Antibody mutations at the surface of a Streptomyces SseB family protein

A tryptophan on a beta strand marked the site studied here, on an SseB family protein from Streptomyces. Nonpolar side chains and acidic loop residues lay around it, and the binder was an antibody Fv. Every structure and outcome below reflects how a prediction model saw the interface, and none was measured in a laboratory.

Target, possibly one domain of the protein: MPLADEVAAVHEGQPNPAALIGEFRRTSVLVPLVNDSLMSAELDGIRWIYAFTDEDALSRFAAARGSEPGTEWQYVTAAGARLLDVLIPAMDGPTGVALDAGSEQGAVFPPVAGIVPDSAAVDISNAPHGGNE

Starting Fv: VH: QVQLVQSGAEVKKPGSSVKVSCKASGGDFLAYWTHWVRQAPGQGLEWIGRIDPADGGTNYNQKFKGRATITADKSTSTAYMELSSLRSEDTAVYYCARAPEFSGYFLLYWGQGTLVTVSS VL: QIQLTQSPSSLSASVGDRVTITCSASSSIYYLYWYQQKPGKAPKAWIYYARFLRSGVPSRFSGSGSGTDYTLTISSLQPEDFATYYCQQYSNNSGTFGGGTKVEIK

Folding the sequences together gives this model.
Amino acid sequence: MPLADEVAAVHEGQPNPAALIGEFRRTSVLVPLVNDSLMSAELDGIRWIYAFTDEDALSRFAAARGSEPGTEWQYVTAAGARLLDVLIPAMDGPTGVALDAGSEQGAVFPPVAGIVPDSAAVDISNAPHGGNE
Amino acid sequence: QVQLVQSGAEVKKPGSSVKVSCKASGGDFLAYWTHWVRQAPGQGLEWIGRIDPADGGTNYNQKFKGRATITADKSTSTAYMELSSLRSEDTAVYYCARAPEFSGYFLLYWGQGTLVTVSS
Amino acid sequence: QIQLTQSPSSLSASVGDRVTITCSASSSIYYLYWYQQKPGKAPKAWIYYARFLRSGVPSRFSGSGSGTDYTLTISSLQPEDFATYYCQQYSNNSGTFGGGTKVEIK
Repeated sequence: MPLADEVAAVHEGQPNPAALIGEFRRTSVLVPLVNDSLMSAELDGIRWIYAFTDEDALSRFAAARGSEPGTEWQYVTAAGARLLDVLIPAMDGPTGVALDAGSEQGAVFPPVAGIVPDSAAVDISNAPHGGNE
Repeated sequence: QVQLVQSGAEVKKPGSSVKVSCKASGGDFLAYWTHWVRQAPGQGLEWIGRIDPADGGTNYNQKFKGRATITADKSTSTAYMELSSLRSEDTAVYYCARAPEFSGYFLLYWGQGTLVTVSS
Repeated sequence: QIQLTQSPSSLSASVGDRVTITCSASSSIYYLYWYQQKPGKAPKAWIYYARFLRSGVPSRFSGSGSGTDYTLTISSLQPEDFATYYCQQYSNNSGTFGGGTKVEIK
């Protein structure tokens, strides 16, 4: 998969950030639901949406969290571009994506200029936000 | 809050082994990878390796090939680093540190350090 | 394995000075982290993904950079900022630290 190749390049010391972001944006990923909300974690006021490249990646994560084999996880499927351009600007605070969390071959898409829209980027502080916070 | 408490200082002879422990409290033990980092006197930080406690998967700095062994015990929330065939240049403070699964390899919480002295 | 070169290795500066520390990678990297260490203490997580400040880090600190060249800047040095600062990356299933930059108050 082209996304998997770009992630592997990051881990091999040959990152191509533009290609990585582009492939993520074009790739449909699985976002698990917990109590009808998207699975996420928070660090220092930044929310990280969990996303998985396929059901095998989600299953490995679930097993590491102690889920019994065969447990069905509810998830939505979305293109990476929809997460970055639509969901994240609508979130209540700065938000990024953690792809394949808990994996040796994961990637993180932080809420910065060039990854998310400027209105949602933390490195453009003091930018006017029309109700985004 | 995650806290990491390491075992006490050790004095070892060349050729022997040392095993340092790192007990975690607070947070979810399985949601963090444990890394080991050392610092020789007056020197910088040097990464040794890490473990994913969920499945026991490890990676090591090639420099420590065959000498370092990192393990974890889920039931006690404790990680261990064993270094064998000790030499005087292994004299250092050994730190454990933990990185959240969602943040990559950022060493967010650190133990207090364990001084290991190797002398003839 | 990627090498990280920090510059300068040490510096002396006065309270209120602007201080810039650089970290250069031998090849392009995607994630860079910074740590602060005071004498006799464990390192503290300071800056992640090149630019995000850890909770509790004063706003006079900032990080920037991409590819091979990264900086940590202190806009107005304070007495509590004297420490050694380390950059770090992880790739090829191996972590690498820079050699450190010791900041001393003149």

Numbering is sequential along each chain and follows no antibody scheme. Binder residues are marked heavy or light, and all others belong to the target. At the start, heavy Phe102 and light Tyr49 both rested against the tryptophan, Trp48, while salt bridges reached Asp44, Arg65, Glu104 and Asp123. Each mutant was made from, and compared with, the best design so far, called the parent.

Heavy Ala54Tyr enlarged a CDR-H2 residue that lay against Ala64 in a target helix. The mutant came out level with the parent in the prediction. The ring reached Ala63 as well, and heavy Tyr105 met His11, but the extra contact apparently added little. The alanine stayed.

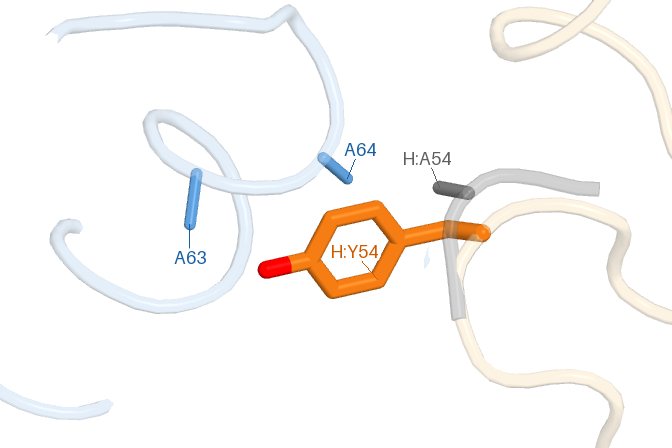
Heavy Ala54Tyr beside target Ala63 and Ala64, with the old side chain gray, the new one orange and target residues blue. Only one of the repeated predictions is pictured each time, with dashes for its possible hydrogen bonds; the text counts only contacts that most of the models share.

Light Tyr30Trp + light Leu53Arg changed a CDR-L1 tyrosine touching Val10, Pro15, Pro17 and Leu20, and a CDR-L2 leucine that grazed Asp44. In silico, the pair roughly matched the parent and was not kept. The tryptophan extended to Ile21, Phe109 and Ile115 and hydrogen-bonded to the Val108 backbone, but packing on Pro15 was lost and the arginine hardly engaged Asp44. Gains and losses may have cancelled.

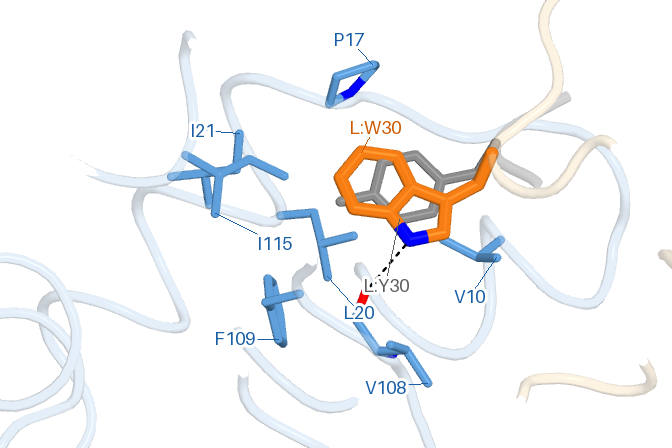
Light Tyr30Trp among target Val10, Pro17, Leu20, Ile21, Val108, Phe109 and Ile115.

Heavy Asp52Asn removed the charge from a CDR-H2 residue in faint contact with Gly102. The modelled interface improved greatly, and this mutant became the parent. The asparagine formed a hydrogen bond to the Gly102 backbone. An amide can donate a hydrogen bond to a carbonyl, whereas a charged aspartate cannot, and it probably also sat more comfortably beside a loop carrying Glu104.

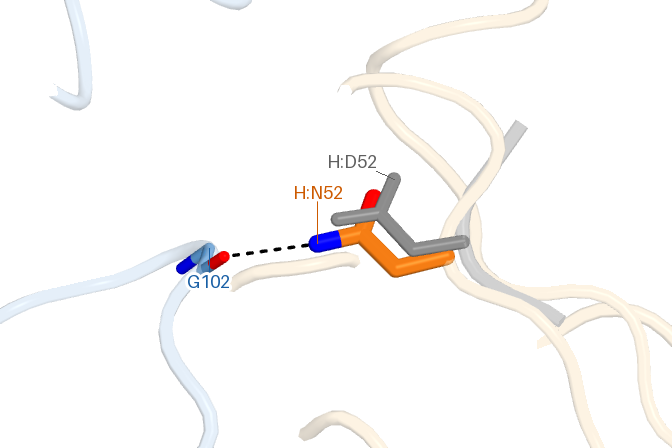
Heavy Asp52Asn next to target Gly102.

Heavy Glu101Tyr + heavy Phe102Tyr + light Tyr30His altered CDR-H3 and CDR-L1. The glutamate had paired with Arg65 and hydrogen-bonded to Tyr50, the phenylalanine had nestled among Ala41, Leu43, Trp48 and Tyr50, and the tyrosine had covered Val10, Pro17 and Leu20. This mutant came out far behind in the prediction. It could not be placed on the target with confidence, so its contacts were unknown. Removing the salt bridge was a plausible cause, though not an isolated one.

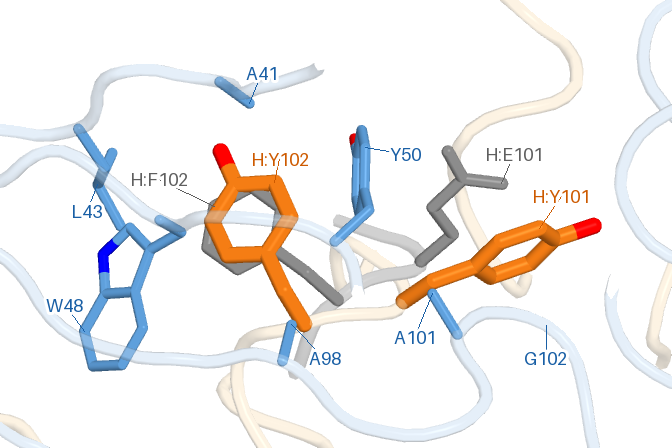
Heavy Glu101Tyr + heavy Phe102Tyr with target Ala41, Leu43, Trp48 and Tyr50.

Heavy Asp28Glu + light Tyr31Gly + light Asn93Tyr spanned CDR-H1, CDR-L1 and CDR-L3. The old tyrosine had packed against Val108 and bonded to its backbone, while the aspartate only brushed Arg65 and the asparagine His11 and Glu104. The modelled interface deteriorated sharply. Neither glycine nor glutamate held a stable contact, and although light Tyr93 leaned on His11, light Asn92 lost its backbone bond there. Stripping away the light Tyr31 side chain seemed the likeliest cost.

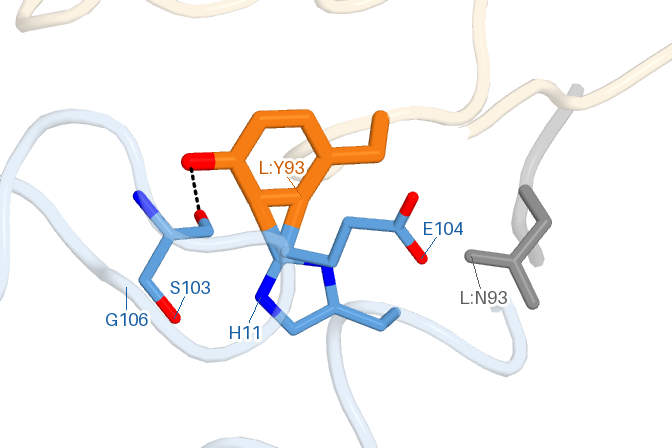
Light Asn93Tyr near target His11, Ser103, Glu104 and Gly106, with the old binder laid onto the new pose.

Light Arg54Leu replaced the CDR-L2 arginine that formed a salt bridge with Asp44. The mutant underperformed in silico. Leucine still touched Asp44 but could not complement its charge, and light Tyr48 lost its contact with Asp44 and its bond to the Leu43 backbone. Nonpolar contact alone appeared insufficient at this acidic loop.

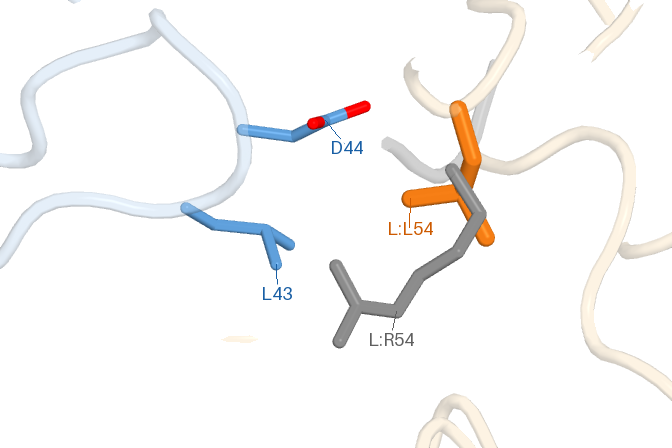
Light Arg54Leu beside target Leu43 and Asp44.

Heavy Phe106Tyr + light Tyr49Met + light Phe52Tyr changed a CDR-H3 residue with no lasting target contact and two CDR-L2 rings. Light Tyr49 had lain on Trp48 and Val108, and light Phe52 among Ile46, Pro110, Pro111, Val112 and Val122. The prediction put the mutant far behind. Heavy Tyr106 reached Leu43, but the methionine missed Trp48, light Tyr52 gave up Ile46 and Pro111, and light Tyr48 let go of Leu43 and Asp44. Thinner packing across this nonpolar surface probably explained the decline.

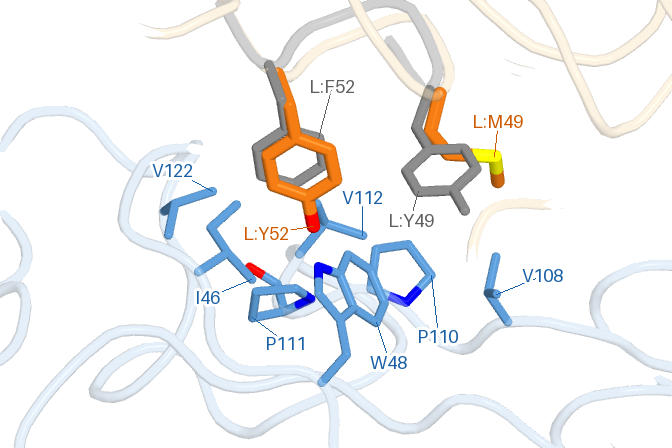
Light Tyr49Met + light Phe52Tyr with target Ile46, Trp48, Val108, Pro110, Pro111, Val112 and Val122.

Heavy Asp28Glu + light Ser91Gly + light Asn93Gly involved only glancing contacts: the aspartate with Arg65, the CDR-L3 serine with Val10, His11 and Gly13, and the asparagine with His11 and Glu104. The modelled interface deteriorated. Light Gly93 and light Tyr30 gained hydrogen bonds to the backbones of His11 and Val108, respectively, while heavy Glu101 lost one to Gly102. These contacts did not readily explain the result, though the glycines may have made the loop too flexible.

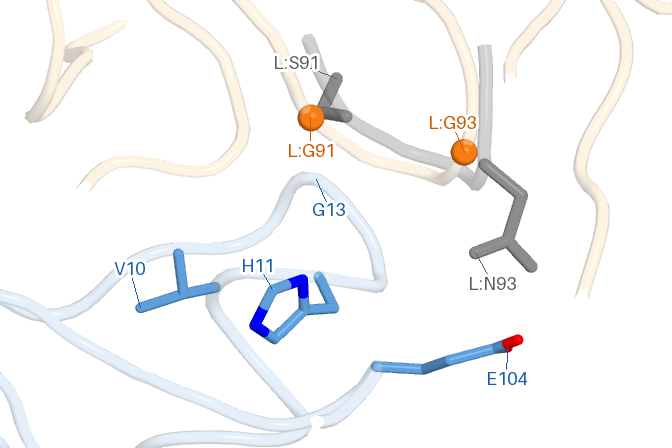
Light Ser91Gly + light Asn93Gly near target Val10, His11, Gly13 and Glu104.

Heavy Tyr105Leu + light Tyr30Ala + light Tyr49Ser exchanged three rings for smaller groups. The first, in CDR-H3, had touched His11, the second Val10, Pro17 and Leu20, and the third Trp48 and Val108. The mutant underperformed by a wide margin in silico. Leucine and serine found no regular partner, and alanine reached only Val10 and Pro15. Lost packing was the likely reason, though it could not be assigned to one position.

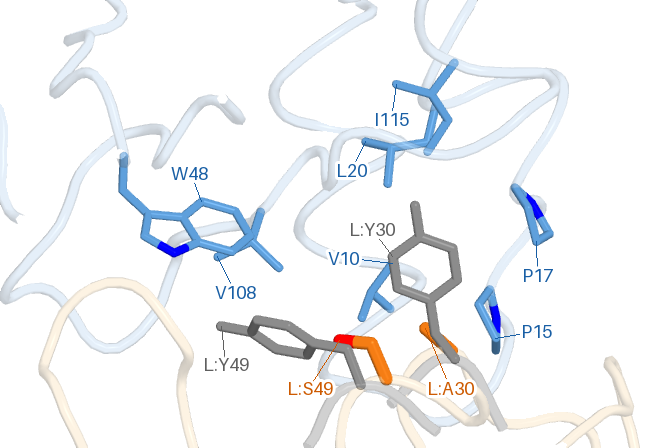
Light Tyr30Ala + light Tyr49Ser with target Val10, Pro15, Pro17, Leu20, Trp48 and Val108.

Light Tyr30Phe + light Tyr48Lys + light Arg51His changed the ring on Val10, Pro17 and Leu20, a framework tyrosine against Leu43 and Asp44, and a CDR-L2 arginine that touched Val112 and paired with Asp123. It fell far behind the parent in the prediction. Phenylalanine traded Val10 for Ile21 and Ile115. Lysine gained a salt bridge to Asp44 but dropped the Leu43 backbone bond, histidine met Asp123 without a salt bridge, and heavy Glu101 lost its bond to Tyr50. The new charge pair apparently could not offset these losses.

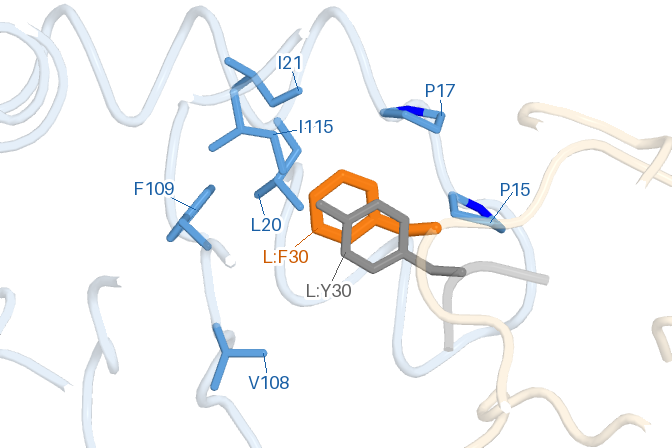
Light Tyr30Phe among target Pro17, Leu20, Ile21 and Ile115.

Heavy Asp28Thr + heavy Tyr32Arg + light Tyr30Phe altered the aspartate skimming Arg65, a CDR-H1 tyrosine without a consistent target contact, and again the ring on Val10, Pro17 and Leu20. This mutant outperformed the parent in silico and replaced it. Neither new heavy side chain settled on the target, but nearby heavy Leu30 and heavy Ala31 now met Ala64, and heavy Tyr105 hydrogen-bonded to His11. Phenylalanine kept Pro17 and Leu20, while heavy Arg50 lost its salt bridge to Glu104. A resettled CDR-H1, or more positive charge facing an acidic target, may have helped.

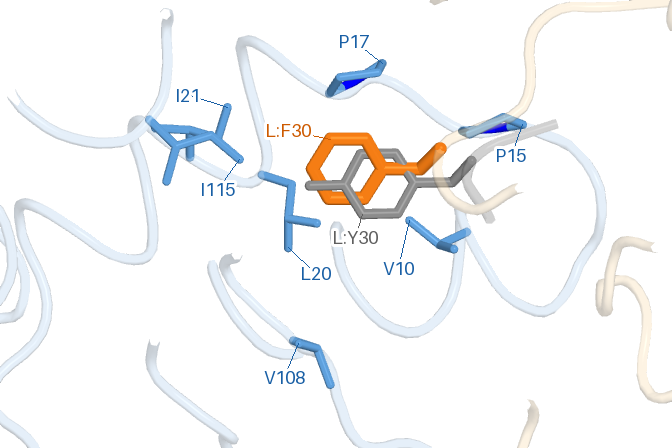
Light Tyr30Phe with target Val10, Pro15, Pro17 and Leu20.

Light Phe30Tyr + light Asn93Gly returned a hydroxyl to the ring on Pro17 and Leu20 and removed the side chain grazing His11 and Glu104. The modelled interface was about as good as before, and the parent stood. Tyrosine regained Val10, and glycine stayed just within reach of His11. The tie hinted that the preceding gain owed more to the heavy mutations than to the phenylalanine.

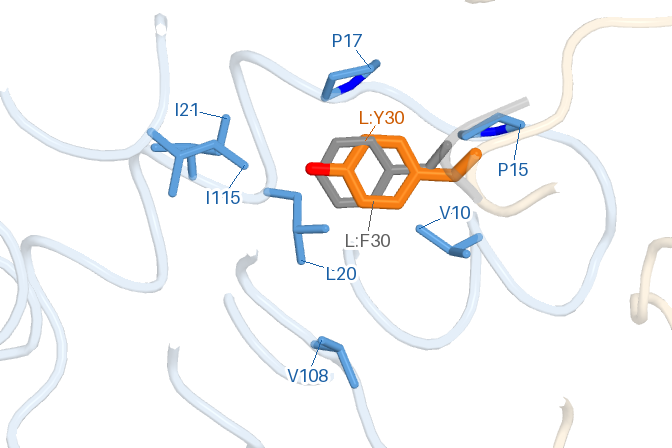
Light Phe30Tyr beside target Val10, Pro15, Pro17 and Leu20.

Heavy Phe102Tyr + light Asn92Tyr + light Asn93Gly changed the ring against Leu43, Trp48 and Tyr50, an asparagine that touched Glu12 and bonded backbone to backbone with His11, and its loosely engaged neighbor. The mutant came out behind in the prediction. Both tyrosines preserved the old contacts and heavy Tyr102 added Ala98, while the glycine disengaged and light Arg51 left Val112. The contacts gave no clear explanation, but placing a hydroxyl in a largely nonpolar pocket may have been costly.

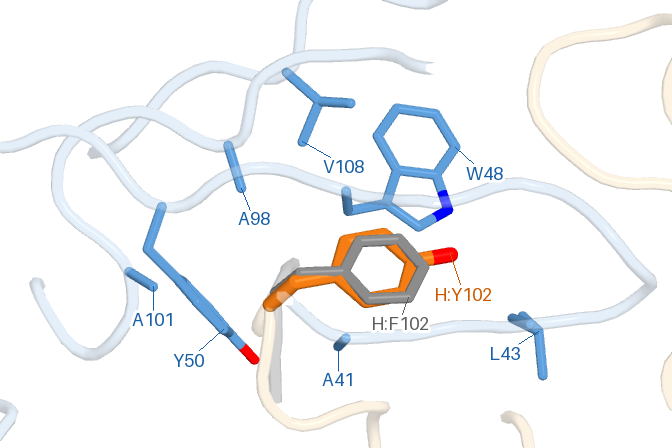
Heavy Phe102Tyr among target Leu43, Trp48, Tyr50 and Ala98.

Heavy Tyr105Thr + light Phe30Leu replaced a tyrosine hydrogen-bonded to His11 and the backbones of Glu104 and Gly106, along with the ring on Pro17 and Leu20. The modelled interface improved, and both mutations passed into the parent. Threonine made no persistent target contact, and leucine lay against Val10 and Pro17. Contacts alone did not account for the gain. Smaller side chains might have eased crowding, but neither mutation was tested alone.

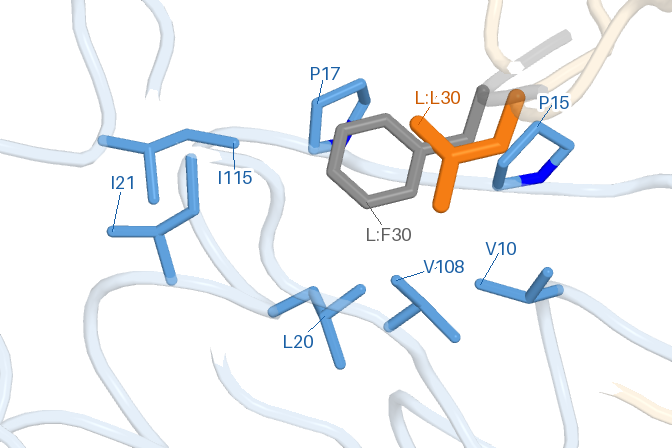
Light Phe30Leu near target Val10, Pro15, Pro17 and Leu20.

Light Asn92His changed the CDR-L3 residue whose backbone bonded to that of His11. The mutant tied with the parent in silico and was set aside. Histidine retained that bond, added one to the Glu12 backbone and touched Glu12 and Gly13. The useful interaction here probably belonged to the main chain, which either residue could supply.

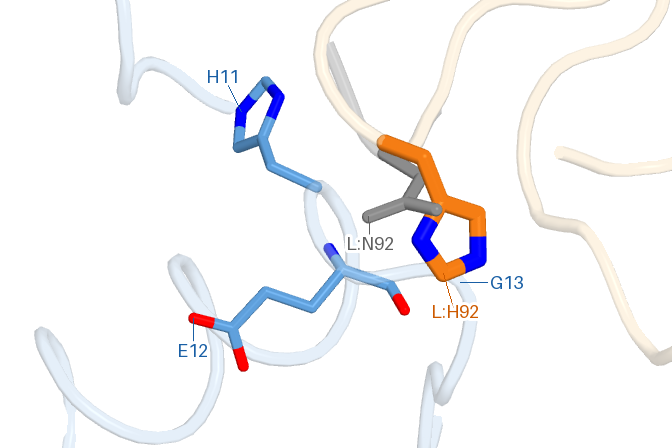
Light Asn92His beside target His11, Glu12 and Gly13.

Light Tyr31Arg replaced the CDR-L1 ring that covered Val108 and hydrogen-bonded to its backbone. The modelled interface deteriorated severely. Arginine kept neither interaction and merely skimmed Val10, His11 and Gly106, while light Tyr49 lost Pro110 and light Arg51 lost Val112. A flexible, charged chain apparently could not stand in for a flat ring with a well-placed hydroxyl, consistent with the earlier glycine mutant at this position.

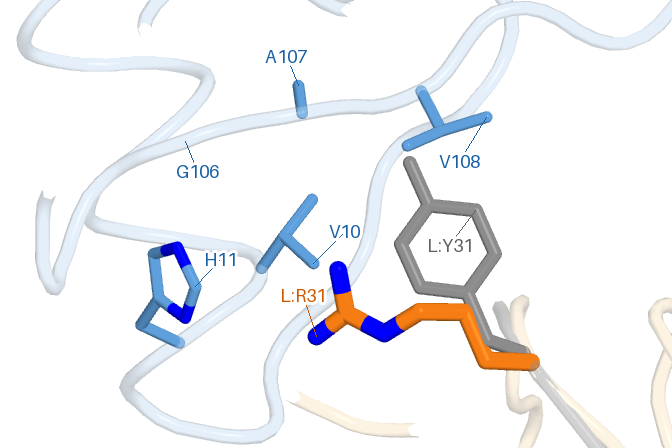
Light Tyr31Arg with target Val10, His11, Gly106, Ala107 and Val108.

Heavy Asn59His changed a CDR-H2 residue hydrogen-bonded to Glu104. The prediction placed it about even with the parent, which was retained. Histidine rested against Glu104 without the bond, suggesting that either kind of contact served.

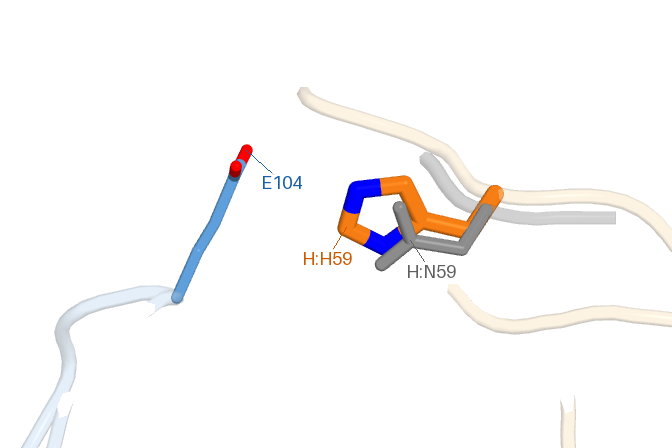
Heavy Asn59His next to target Glu104.

The best design overall carried heavy Asp28Thr + heavy Tyr32Arg + heavy Asp52Asn + heavy Tyr105Thr + light Tyr30Leu relative to the start. It came out far ahead of the starting Fv in the prediction, with a confidently modelled interface.

Its sequence: VH: QVQLVQSGAEVKKPGSSVKVSCKASGGTFLARWTHWVRQAPGQGLEWIGRINPADGGTNYNQKFKGRATITADKSTSTAYMELSSLRSEDTAVYYCARAPEFSGTFLLYWGQGTLVTVSS VL: QIQLTQSPSSLSASVGDRVTITCSASSSILYLYWYQQKPGKAPKAWIYYARFLRSGVPSRFSGSGSGTDYTLTISSLQPEDFATYYCQQYSNNSGTFGGGTKVEIK

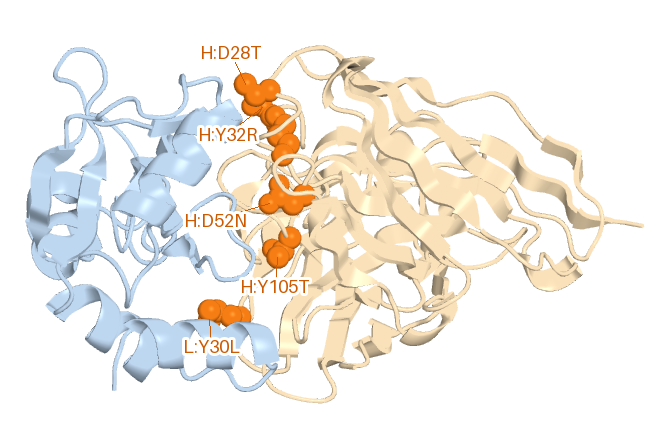
The whole final complex, with the target pale blue, the binder pale orange and side chains that differ from the start as orange spheres.

The predictions favored aromatic side chains over the target's nonpolar surface: heavy Phe102 against Leu43, Trp48 and Tyr50, light Tyr49 on Trp48 and Val108, light Phe52 against Ile46 and the Pro110 loop, and light Tyr31 on Val108. Of these, only light Tyr31 was tested alone. Around them, the predictions preferred a neutral amide at heavy 52 for the Gly102 backbone and a positive charge at light 54 for Asp44. Combined mutants also supported, less directly, keeping heavy Glu101 opposite Arg65, light Arg51 opposite Asp123 and light Tyr48 beside Leu43.

Light 30 accommodated several sizable hydrophobic side chains, heavy 105 did not need a ring, and added bulk at heavy 54, heavy 59 or light 92 brought no computed benefit. The predictions weighed against an acid at heavy 52, against giving up the salt bridges just named or the rings on Trp48 and Val108, and more tentatively against a hydroxyl at heavy 102 or extra glycines in CDR-L3. They rewarded chemistry matched to each patch more reliably than added contact.